# Minibinder design against tetratricopeptide repeat domain 4

The target is tetratricopeptide repeat domain 4 from Oryzias sinensis.

Target sequence: METKGRTHSDSDDGMDEFMDKFKTQRYKNAFSENDWEQEFNKIPMFMKTAPEEIDPKNYPELACLQSIIHDDDRSPEEQAKSLKDEGNAFFKEKNYKKAIVSYTGALKKKCGDQELNAVLLTNRAASHFHLGNMRSALNDAAAAKKIKPGHLKALIRGAQCCIELHNFSEAIQWCDEGLKEHTTNEKLRELRATADKHKRAAERDARKAKVKQKK

Starting binder sequence: SKRKLKKEFLLLMANISQLFRFLSDDEARRTRRRLRRLWRRFLRTDDEERKEELVEEAEELFEEALERAGEFPGVDPDHVRENFAWRLRQ

Predicted structure:
Amino acid sequence: METKGRTHSDSDDGMDEFMDKFKTQRYKNAFSENDWEQEFNKIPMFMKTAPEEIDPKNYPELACLQSIIHDDDRSPEEQAKSLKDEGNAFFKEKNYKKAIVSYTGALKKKCGDQELNAVLLTNRAASHFHLGNMRSALNDAAAAKKIKPGHLKALIRGAQCCIELHNFSEAIQWCDEGLKEHTTNEKLRELRATADKHKRAAERDARKAKVKQKK
Amino acid sequence: SKRKLKKEFLLLMANISQLFRFLSDDEARRTRRRLRRLWRRFLRTDDEERKEELVEEAEELFEEALERAGEFPGVDPDHVRENFAWRLRQ
């Protein structure tokens, strides 16, 4: 969309275009109390409640303010770190759904910091785990492991997910991979022992079922 | 930081613009001239201390315009200050 400033010779500094987004006619002096309240609630400065969805057609001034607040010339890495901190705050509040939204937004910045990306995926996996979304949690843990194969939290989370999915052989593989670099880690050893116990129990039950079938 | 000052300045400009609804034609013309002077100086300087001074001047203009708006029935300047966008960023 073309601005008037691009066609004028010497006064185009962008201010008029900016201010025109907020331009309205001067108020008349004769408003009833109810008319003042309705009219002022349309002005962002006087709004008592924020709308759930900001549509530029219905809330043009608020949409402009939102664009200023979110106008961000920080690097993708800085933006991703900010969204990670936001996600962590939601995670502490046990709002795992909003935490996932924040971590997903951070990952969409596609920053080059592989350490940060692995942390984001691991945190999103933890959020999915708390919601009971074990397949999603495992997928995120696996992606984090692909980026950083020795990432302890991703290895622990992946093993936990496999146990919850009853994939006990896979859980042992996750633990063994982690124990290569984290030889004395108690959590990985505990998870491995748990998975091994369940795997052996499943093998015993299968052998007993085969014996019964032969009879 | 220069980025924080830019956001603060633009938010002040936007909020002063919203208050034009309460200004007479003469007041609006005077305020617009003062804002253009600030606008040009803010965008053309790279000095962080100078940008801070310009933000302070914009804050003074905002308070002047808010006082004028407070003369209208139903406008509560203290409520506006509590809900002003720059406060939500602290």
């Amino acid at each position: 969309m073309e601005t008037k400033g691009r066609t004028h010779s010497d006064s185009d500094d962008g201010m008029d275009e900016f201010m025109d987004k907020f331009k309205t006619q001067r108020y008349k002096n004769a408003f009833s109390e109810n008319d003042w309240e309705q009219e002022f609630n349309k002005i962002p400065m006087f709004m008592k409640t924020a709308p759930e969805e900001i549509d530029p057609k219905n809330y043009p001034e608020l949409a402009c303010l939102q664009s200023i607040i979110h106008d961000d010339d920080r690097s993708p890495e800085e933006q991703a770190k900010s969204l990670k901190d936001e996600g962590n705050a939601f995670f502490k509040e046990k709002n795992y759904k909003k935490a996932i939204v924040s971590y997903t937004g951070a990952l969409k910045k596609k920053c080059g910091d592989q350490e940060l990306n692995a942390v984001l995926l691991t945190n999103r996996a933890a959020s999915h785990f708390h919601l009971g979304n074990m397949r999603s949690a495992l997928n995120d843990a696996a992606a984090a492991k692909k980026i950083k194969p020795g990432h302890l939290k991703a290895l622990i989370r992946g093993a936990q997910c496999c146990i919850e999915l009853h994939n006990f052989s896979e859980a042992i593989q996750w633990c063994d991979e982690g124990l290569k670099e984290h030889t004395t880690n108690e959590k990985l050893r505990e998870l491995r022992a748990t998975a091994d116990k369940h795997k052996r129990a499943a093998e015993r039950d299968a052998r007993k079922a085969k014996v019964k079938q032969k009879k | 930081s220069k980025r924080k000052l830019k956001k603060e300045f633009l938010l002040l400009m936007a909020n002063i613009s919203q208050l034009f609804r309460f200004l007479s034609d003469d007041e609006a013309r005077r305020t617009r001239r003062r804002l253009r002077r600030l606008w040009r100086r803010f965008l053309r300087t790279d000095d962080e201390e100078r940008k801070e001074e310009l933000v302070e001047e914009a804050e003074e203009l905002f308070e002047e315009a808010l006082e004028r708006a407070g003369e209208f029935p139903g406008v509560d300047p203290d409520h506006v200050r509590e809900n002003f966008a720059w406060r939500l960023r602290q």

All structures and binding effects described here come from calculation rather than experiment.

## 1. F22L, R36M and H79F

Together, F22L, R36M and H79F are predicted to be severely damaging. In the parent sequence, binder F22 rests against target Y27, F40 and F46, binder R36 forms salt bridges with target D13 and D16, and binder H79 only grazes the target. The candidate cannot be placed reliably, so its contacts cannot reveal which mutation is responsible.

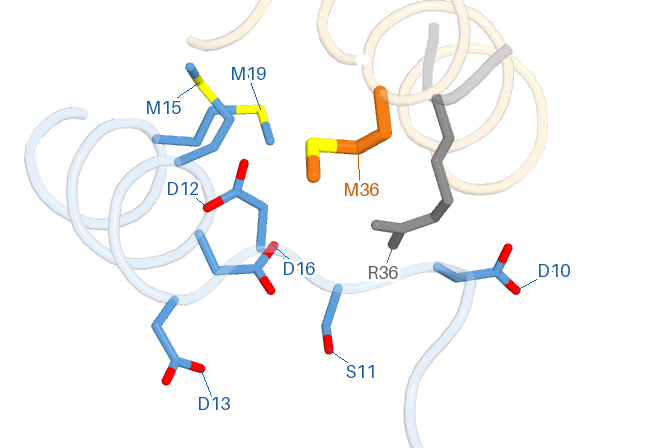
R36M near target D13, M15 and D16, with the old side chain gray, the new one orange and target residues blue. These views use one predicted model apiece and draw its polar contacts as dashes; a bond that most other predictions lack is treated as absent in the text.

## 2. F22W

F22W, in binder helix 1, is predicted to be neutral. Tryptophan meets the same target residues as phenylalanine: Y27, F40 and F46. This aromatic patch seems to accept a larger ring without rewarding it, and the parent sequence stands.

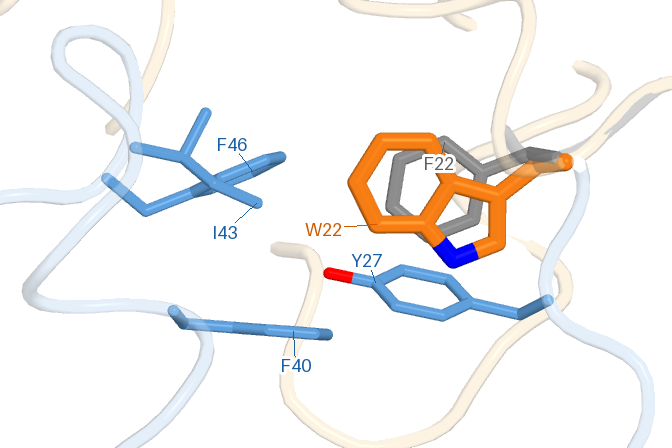
F22W with target Y27, F40 and F46, the old binder overlaid on the new pose.

## 3. R36K

R36K, in binder helix 2, is predicted to be tolerated. Lysine keeps the salt bridge to target D16 and the contact with target M15, but loses the bridge to target D13. Retaining a positive charge beside this acidic stretch appears sufficient. With no gain, the mutation is not adopted.

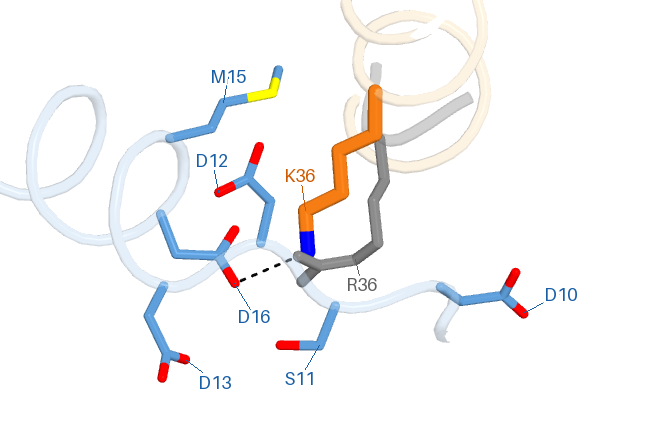
R36K beside target D13, M15 and D16.

## 4. Q18I

With Q18I in binder helix 1, predicted affinity is essentially unchanged. Glutamine lies against target F22, I43, P44 and M45 and hydrogen-bonds to the M45 backbone. Isoleucine gives up that bond and the I43 contact, perhaps compensating with a more hydrophobic surface. The parent sequence keeps glutamine.

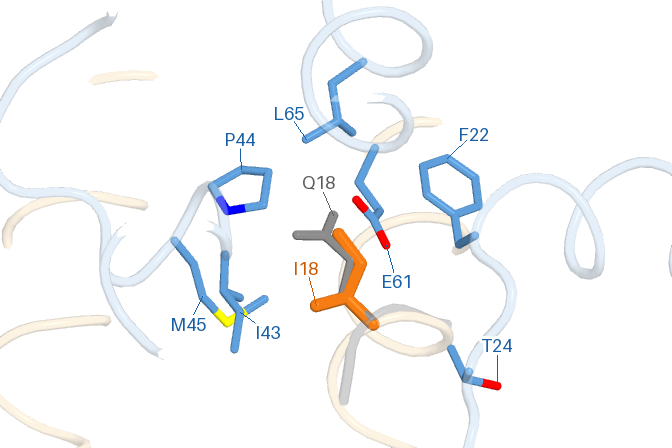
Q18I among target F22, I43, P44 and M45.

## 5. A14T

A14T, also in binder helix 1, is predicted to be neutral. Alanine touches target F18 and F22, and threonine additionally reaches target L65. There seems to be room for a slightly larger side chain, but the added contact brings no clear benefit and alanine stays.

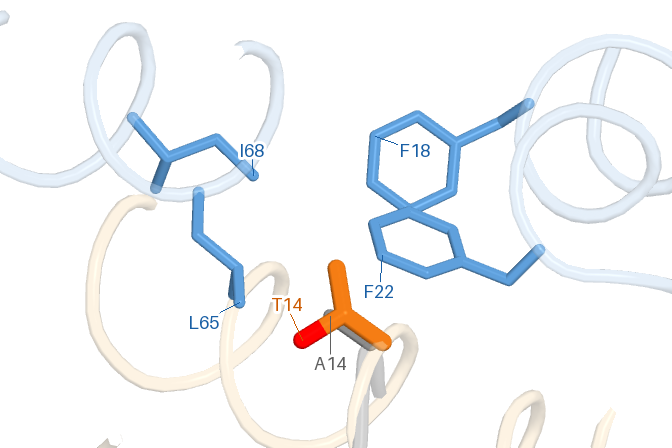
A14T facing target F18, F22 and L65.

## 6. R36I

R36I lowers predicted affinity. Isoleucine still touches target M15 but cannot form arginine's salt bridges with target D13 and D16. Since lysine is tolerated here, the missing positive charge is the likely cause. Arginine is retained.

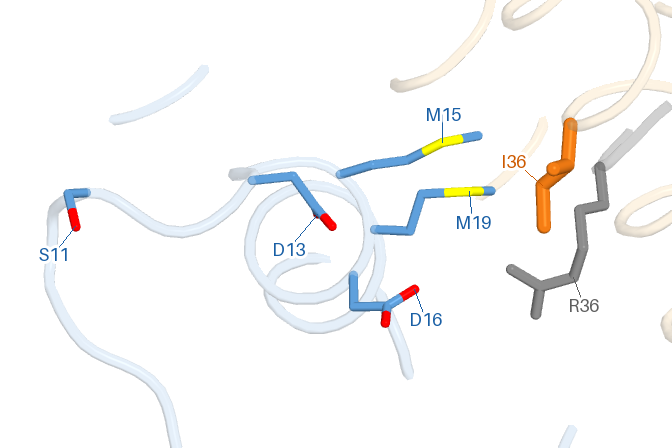
R36I beside target D13, M15 and D16.

## 7. N15F, R21F and V75W

The combination of N15F, R21F and V75W is disfavored by the calculation. Binder position 15 still touches target M45, while W75 keeps target F46 but loses target F40. Binder R21 has a salt bridge with target E61, a backbone hydrogen bond with target Y27 and packing against Y27 and I43; phenylalanine loses all of these and merely brushes target T24. That is a plausible cause, though it is not tested alone. The candidate is dropped.

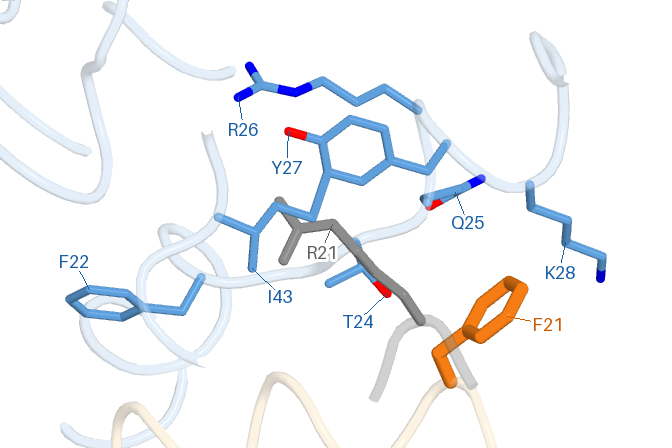
R21F near target T24, Y27 and I43.

## 8. R87Y

R87Y, in binder helix 4, is predicted to be advantageous. Arginine has no stable target contact, whereas tyrosine settles against target L62. An aromatic ring probably suits this nonpolar surface better than a flexible, charged side chain. Contacts also shift elsewhere, and the salt bridge from binder R3 to target D72 disappears. The candidate becomes the parent sequence.

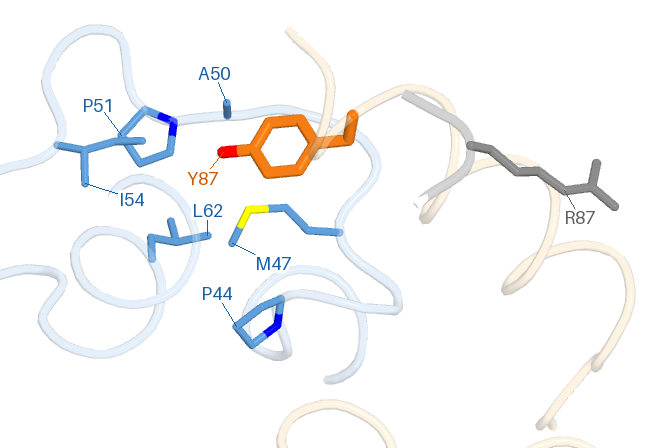
R87Y with target P44, M47 and L62, the old binder overlaid on the new pose.

## 9. S17L, G74F and F84H

Predicted affinity increases with S17L, G74F and F84H. In binder helix 1, leucine trades serine's hydrogen bond to the target M19 backbone for broader packing against target F18, M19 and F22. In a binder loop, glycine scarcely reaches target W36 and F40, while phenylalanine lies against both and against target E33. Binder position 84 has no consistent contact either way. Added hydrophobic burial at 17 and 74 could explain the gain, but the individual contributions are unknown. All three mutations enter the parent sequence.

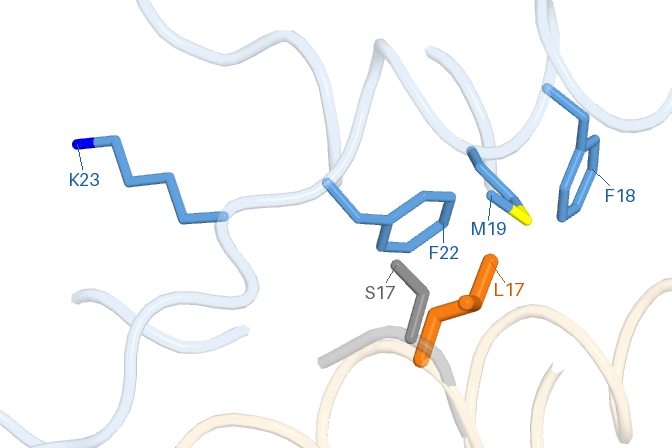
S17L against target F18, M19 and F22.

## 10. K7L

K7L, early in binder helix 1, is predicted to be strongly deleterious. Lysine lies against target I69, whereas leucine makes only glancing contact with target I68 and I69. Lysine's longer reach may matter, although this small change in contacts hardly explains so large a penalty. Lysine stays.

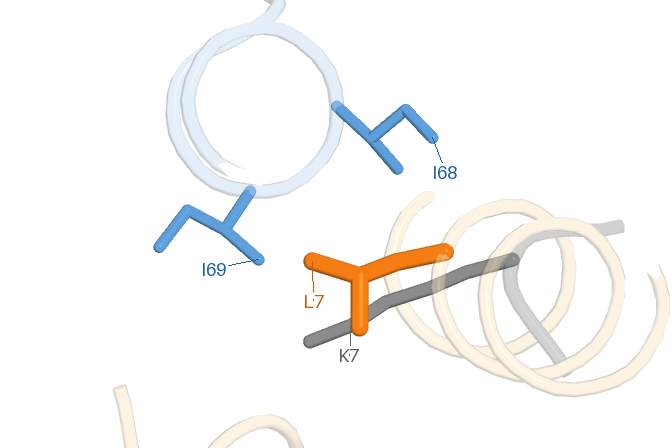
K7L beside target I68 and I69.

## 11. Q18K, L23N and L35Y

With Q18K, L23N and L35Y, predicted affinity is far lower. In the parent sequence, binder Q18 sits among target F22, I43, P44 and M45, binder L23 grazes target R26, and binder L35 touches target M15. The candidate has no dependable binding geometry and is set aside. Burying a charge at position 18 could be costly, but either other mutation might be responsible.

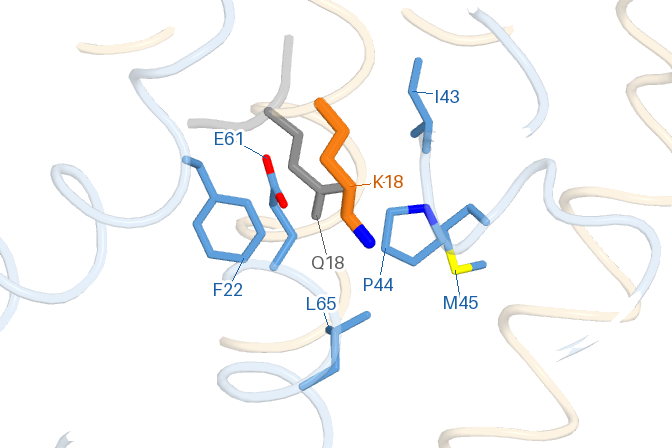
Q18K among target F22, I43, P44 and M45.

## 12. F20I, L23E and F74S

F20I, L23E and F74S together are heavily disfavored by the calculation. Binder position 20 loses its packing against target T24, and serine at 74 keeps target F40 but loses target E33 and W36. Binder E23, like leucine, hardly meets target R26; a salt bridge to R26 comes instead from binder D25. Losing aromatic surface may contribute, though no single mutation can be blamed. None is kept.

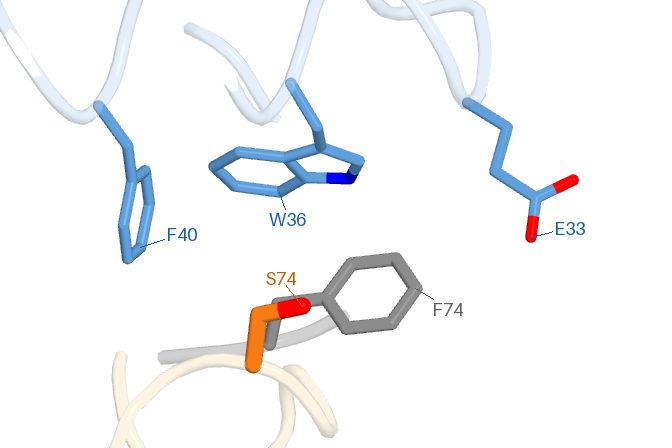
F74S near target E33, W36 and F40.

## 13. L23Y

L23Y, in the loop after binder helix 1, sharply decreases predicted affinity. The position gains a hydrogen bond from its backbone to target R26, but binder F20 loses target T24, L35 loses target M15, and R36 loses its bridge to target D13. Leucine hardly contacts the target, so it may instead support the binder's own shape. That would also fit candidates 11 and 12, which both replace it. The parent sequence is unchanged.

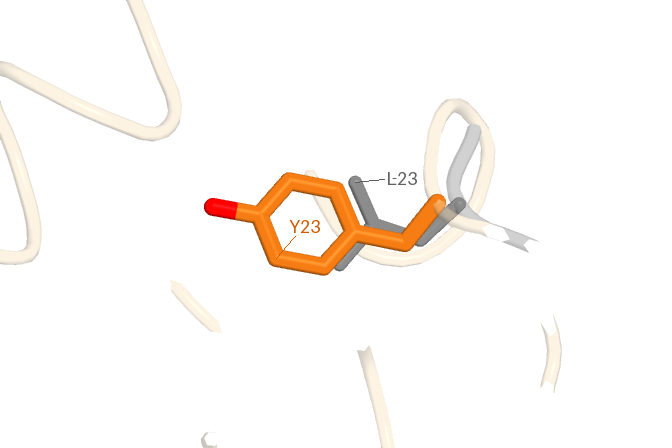
L23Y, with no target residue close enough to be drawn.

## 14. A14H, F74L and Y87N

A14H, F74L and Y87N are jointly predicted to be damaging. Histidine adds target P44 and L65 to alanine's contacts, while leucine at 74 keeps only target W36. Binder Y87, which lies against target L65 and I69 in the current parent sequence, gives way to an asparagine that hydrogen-bonds to target Q66. The new contacts may not repay the lost aromatic packing, or histidine may crowd its site. The candidate is not carried forward.

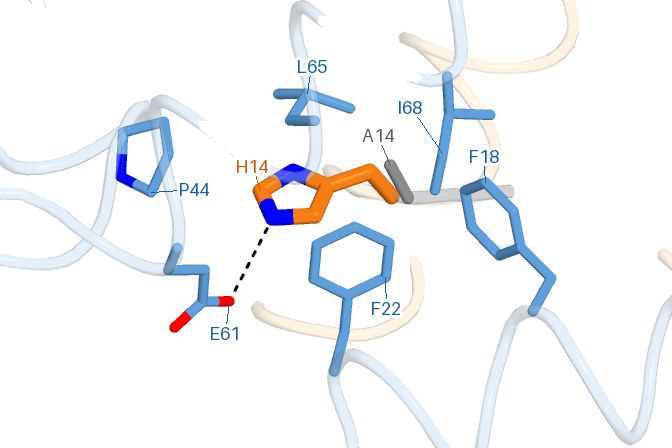
A14H among target F18, F22, P44 and L65.

## 15. L43Y

L43Y, in binder helix 2, is predicted to be beneficial. Leucine touches target D13, yet tyrosine has no persistent target contact, so any benefit seems indirect. Binder R36 and W39 let go of target D13, while W39 gains target F18, R40 forms a salt bridge with target D12, and F72 gains target F40. The target's acidic stretch may simply fit better in this arrangement. L43Y joins the parent sequence.

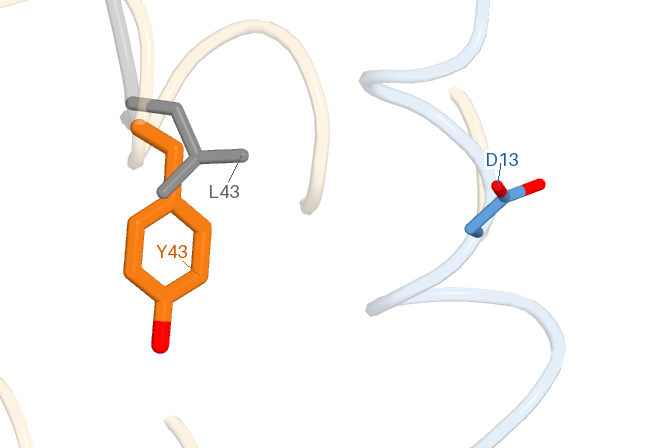
L43Y near target D13.

## 16. L10R

Predicted affinity decreases steeply with L10R in binder helix 1. Arginine keeps leucine's contacts with target F18 and I68 and adds a salt bridge to target D71. That bridge probably cannot offset the cost of placing a charged group between hydrophobic residues. Leucine is retained.

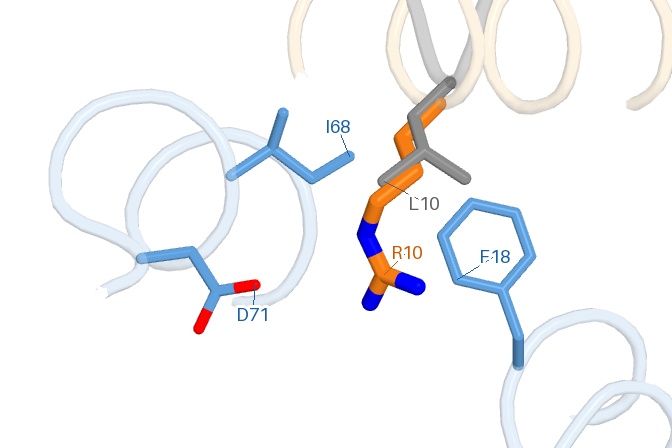
L10R with target F18, I68 and D71.

## 17. A58V

A58V, in binder helix 3, is predicted to be highly deleterious. Neither residue has a stable target contact, but binder L17 and W39 both lose target F18, and binder F22 loses target I43. The bulkier, branched valine may disturb how the binder's helices fit together, though the contacts do not establish this. Alanine stays.

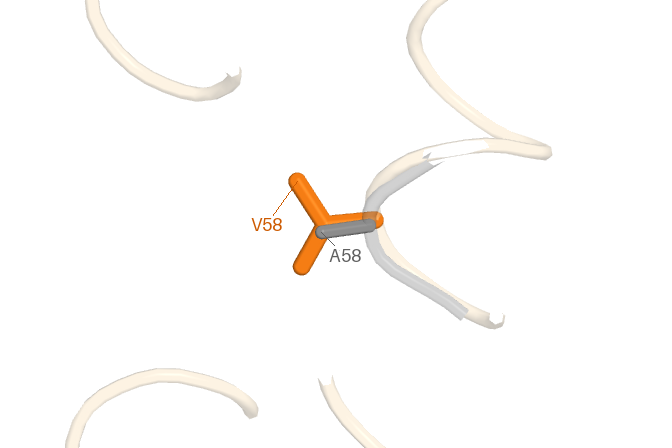
A58V with the old binder overlaid on the new pose and no target residue close enough to be drawn.

## The resulting design

Candidate 15 is the best design overall, carrying S17L, L43Y, G74F, F84H and R87Y. Its predicted affinity is far higher than that of the starting binder, and its interface is modelled with confidence.

Final binder sequence: SKRKLKKEFLLLMANILQLFRFLSDDEARRTRRRLRRLWRRFYRTDDEERKEELVEEAEELFEEALERAGEFPFVDPDHVRENHAWYLRQ

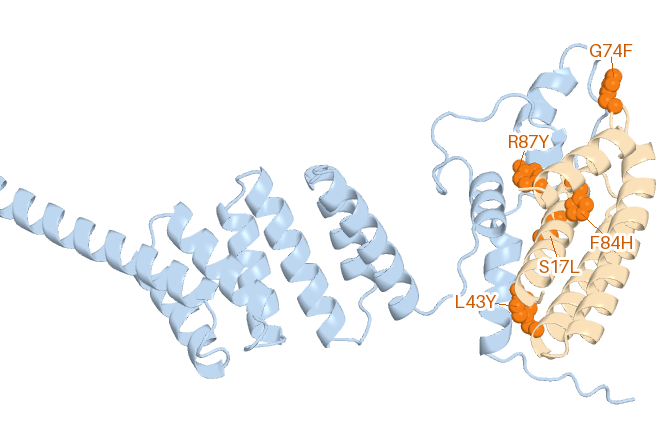
The final complex, with the target pale blue, the binder pale orange and side chains that differ from the start as orange spheres.

## What this target wants from a binder

The predictions favor broad hydrophobic coverage. Binder L10, A14, L17 and W39 cover the target surface around F18, M19 and F22; leucine is much preferred to arginine at 10, and alanine or threonine suits 14. Binder F22, F72, F74 and V75 meet the aromatic patch of target Y27, W36, F40 and F46. Position 22 accepts phenylalanine or tryptophan, while support for a ring at 74 comes only from combined mutations. Target M45 is surrounded by binder residues including Q18, L19 and V80, with isoleucine also tolerated at 18. Tyrosine at binder position 87 extends the coverage to target L65 and I69.

Positive charge is favored where it meets the target's acidic residues: arginine or lysine at binder position 36, facing target D16. The final model also pairs binder R40 with target D12 and binder R21 with target E61.

The calculations argue against putting charge into the hydrophobic site at binder position 10, removing it at 36, or replacing binder K7 with leucine. They also favor keeping binder L23 and A58 and choosing tyrosine at 43, although these side chains make little or no contact with the target.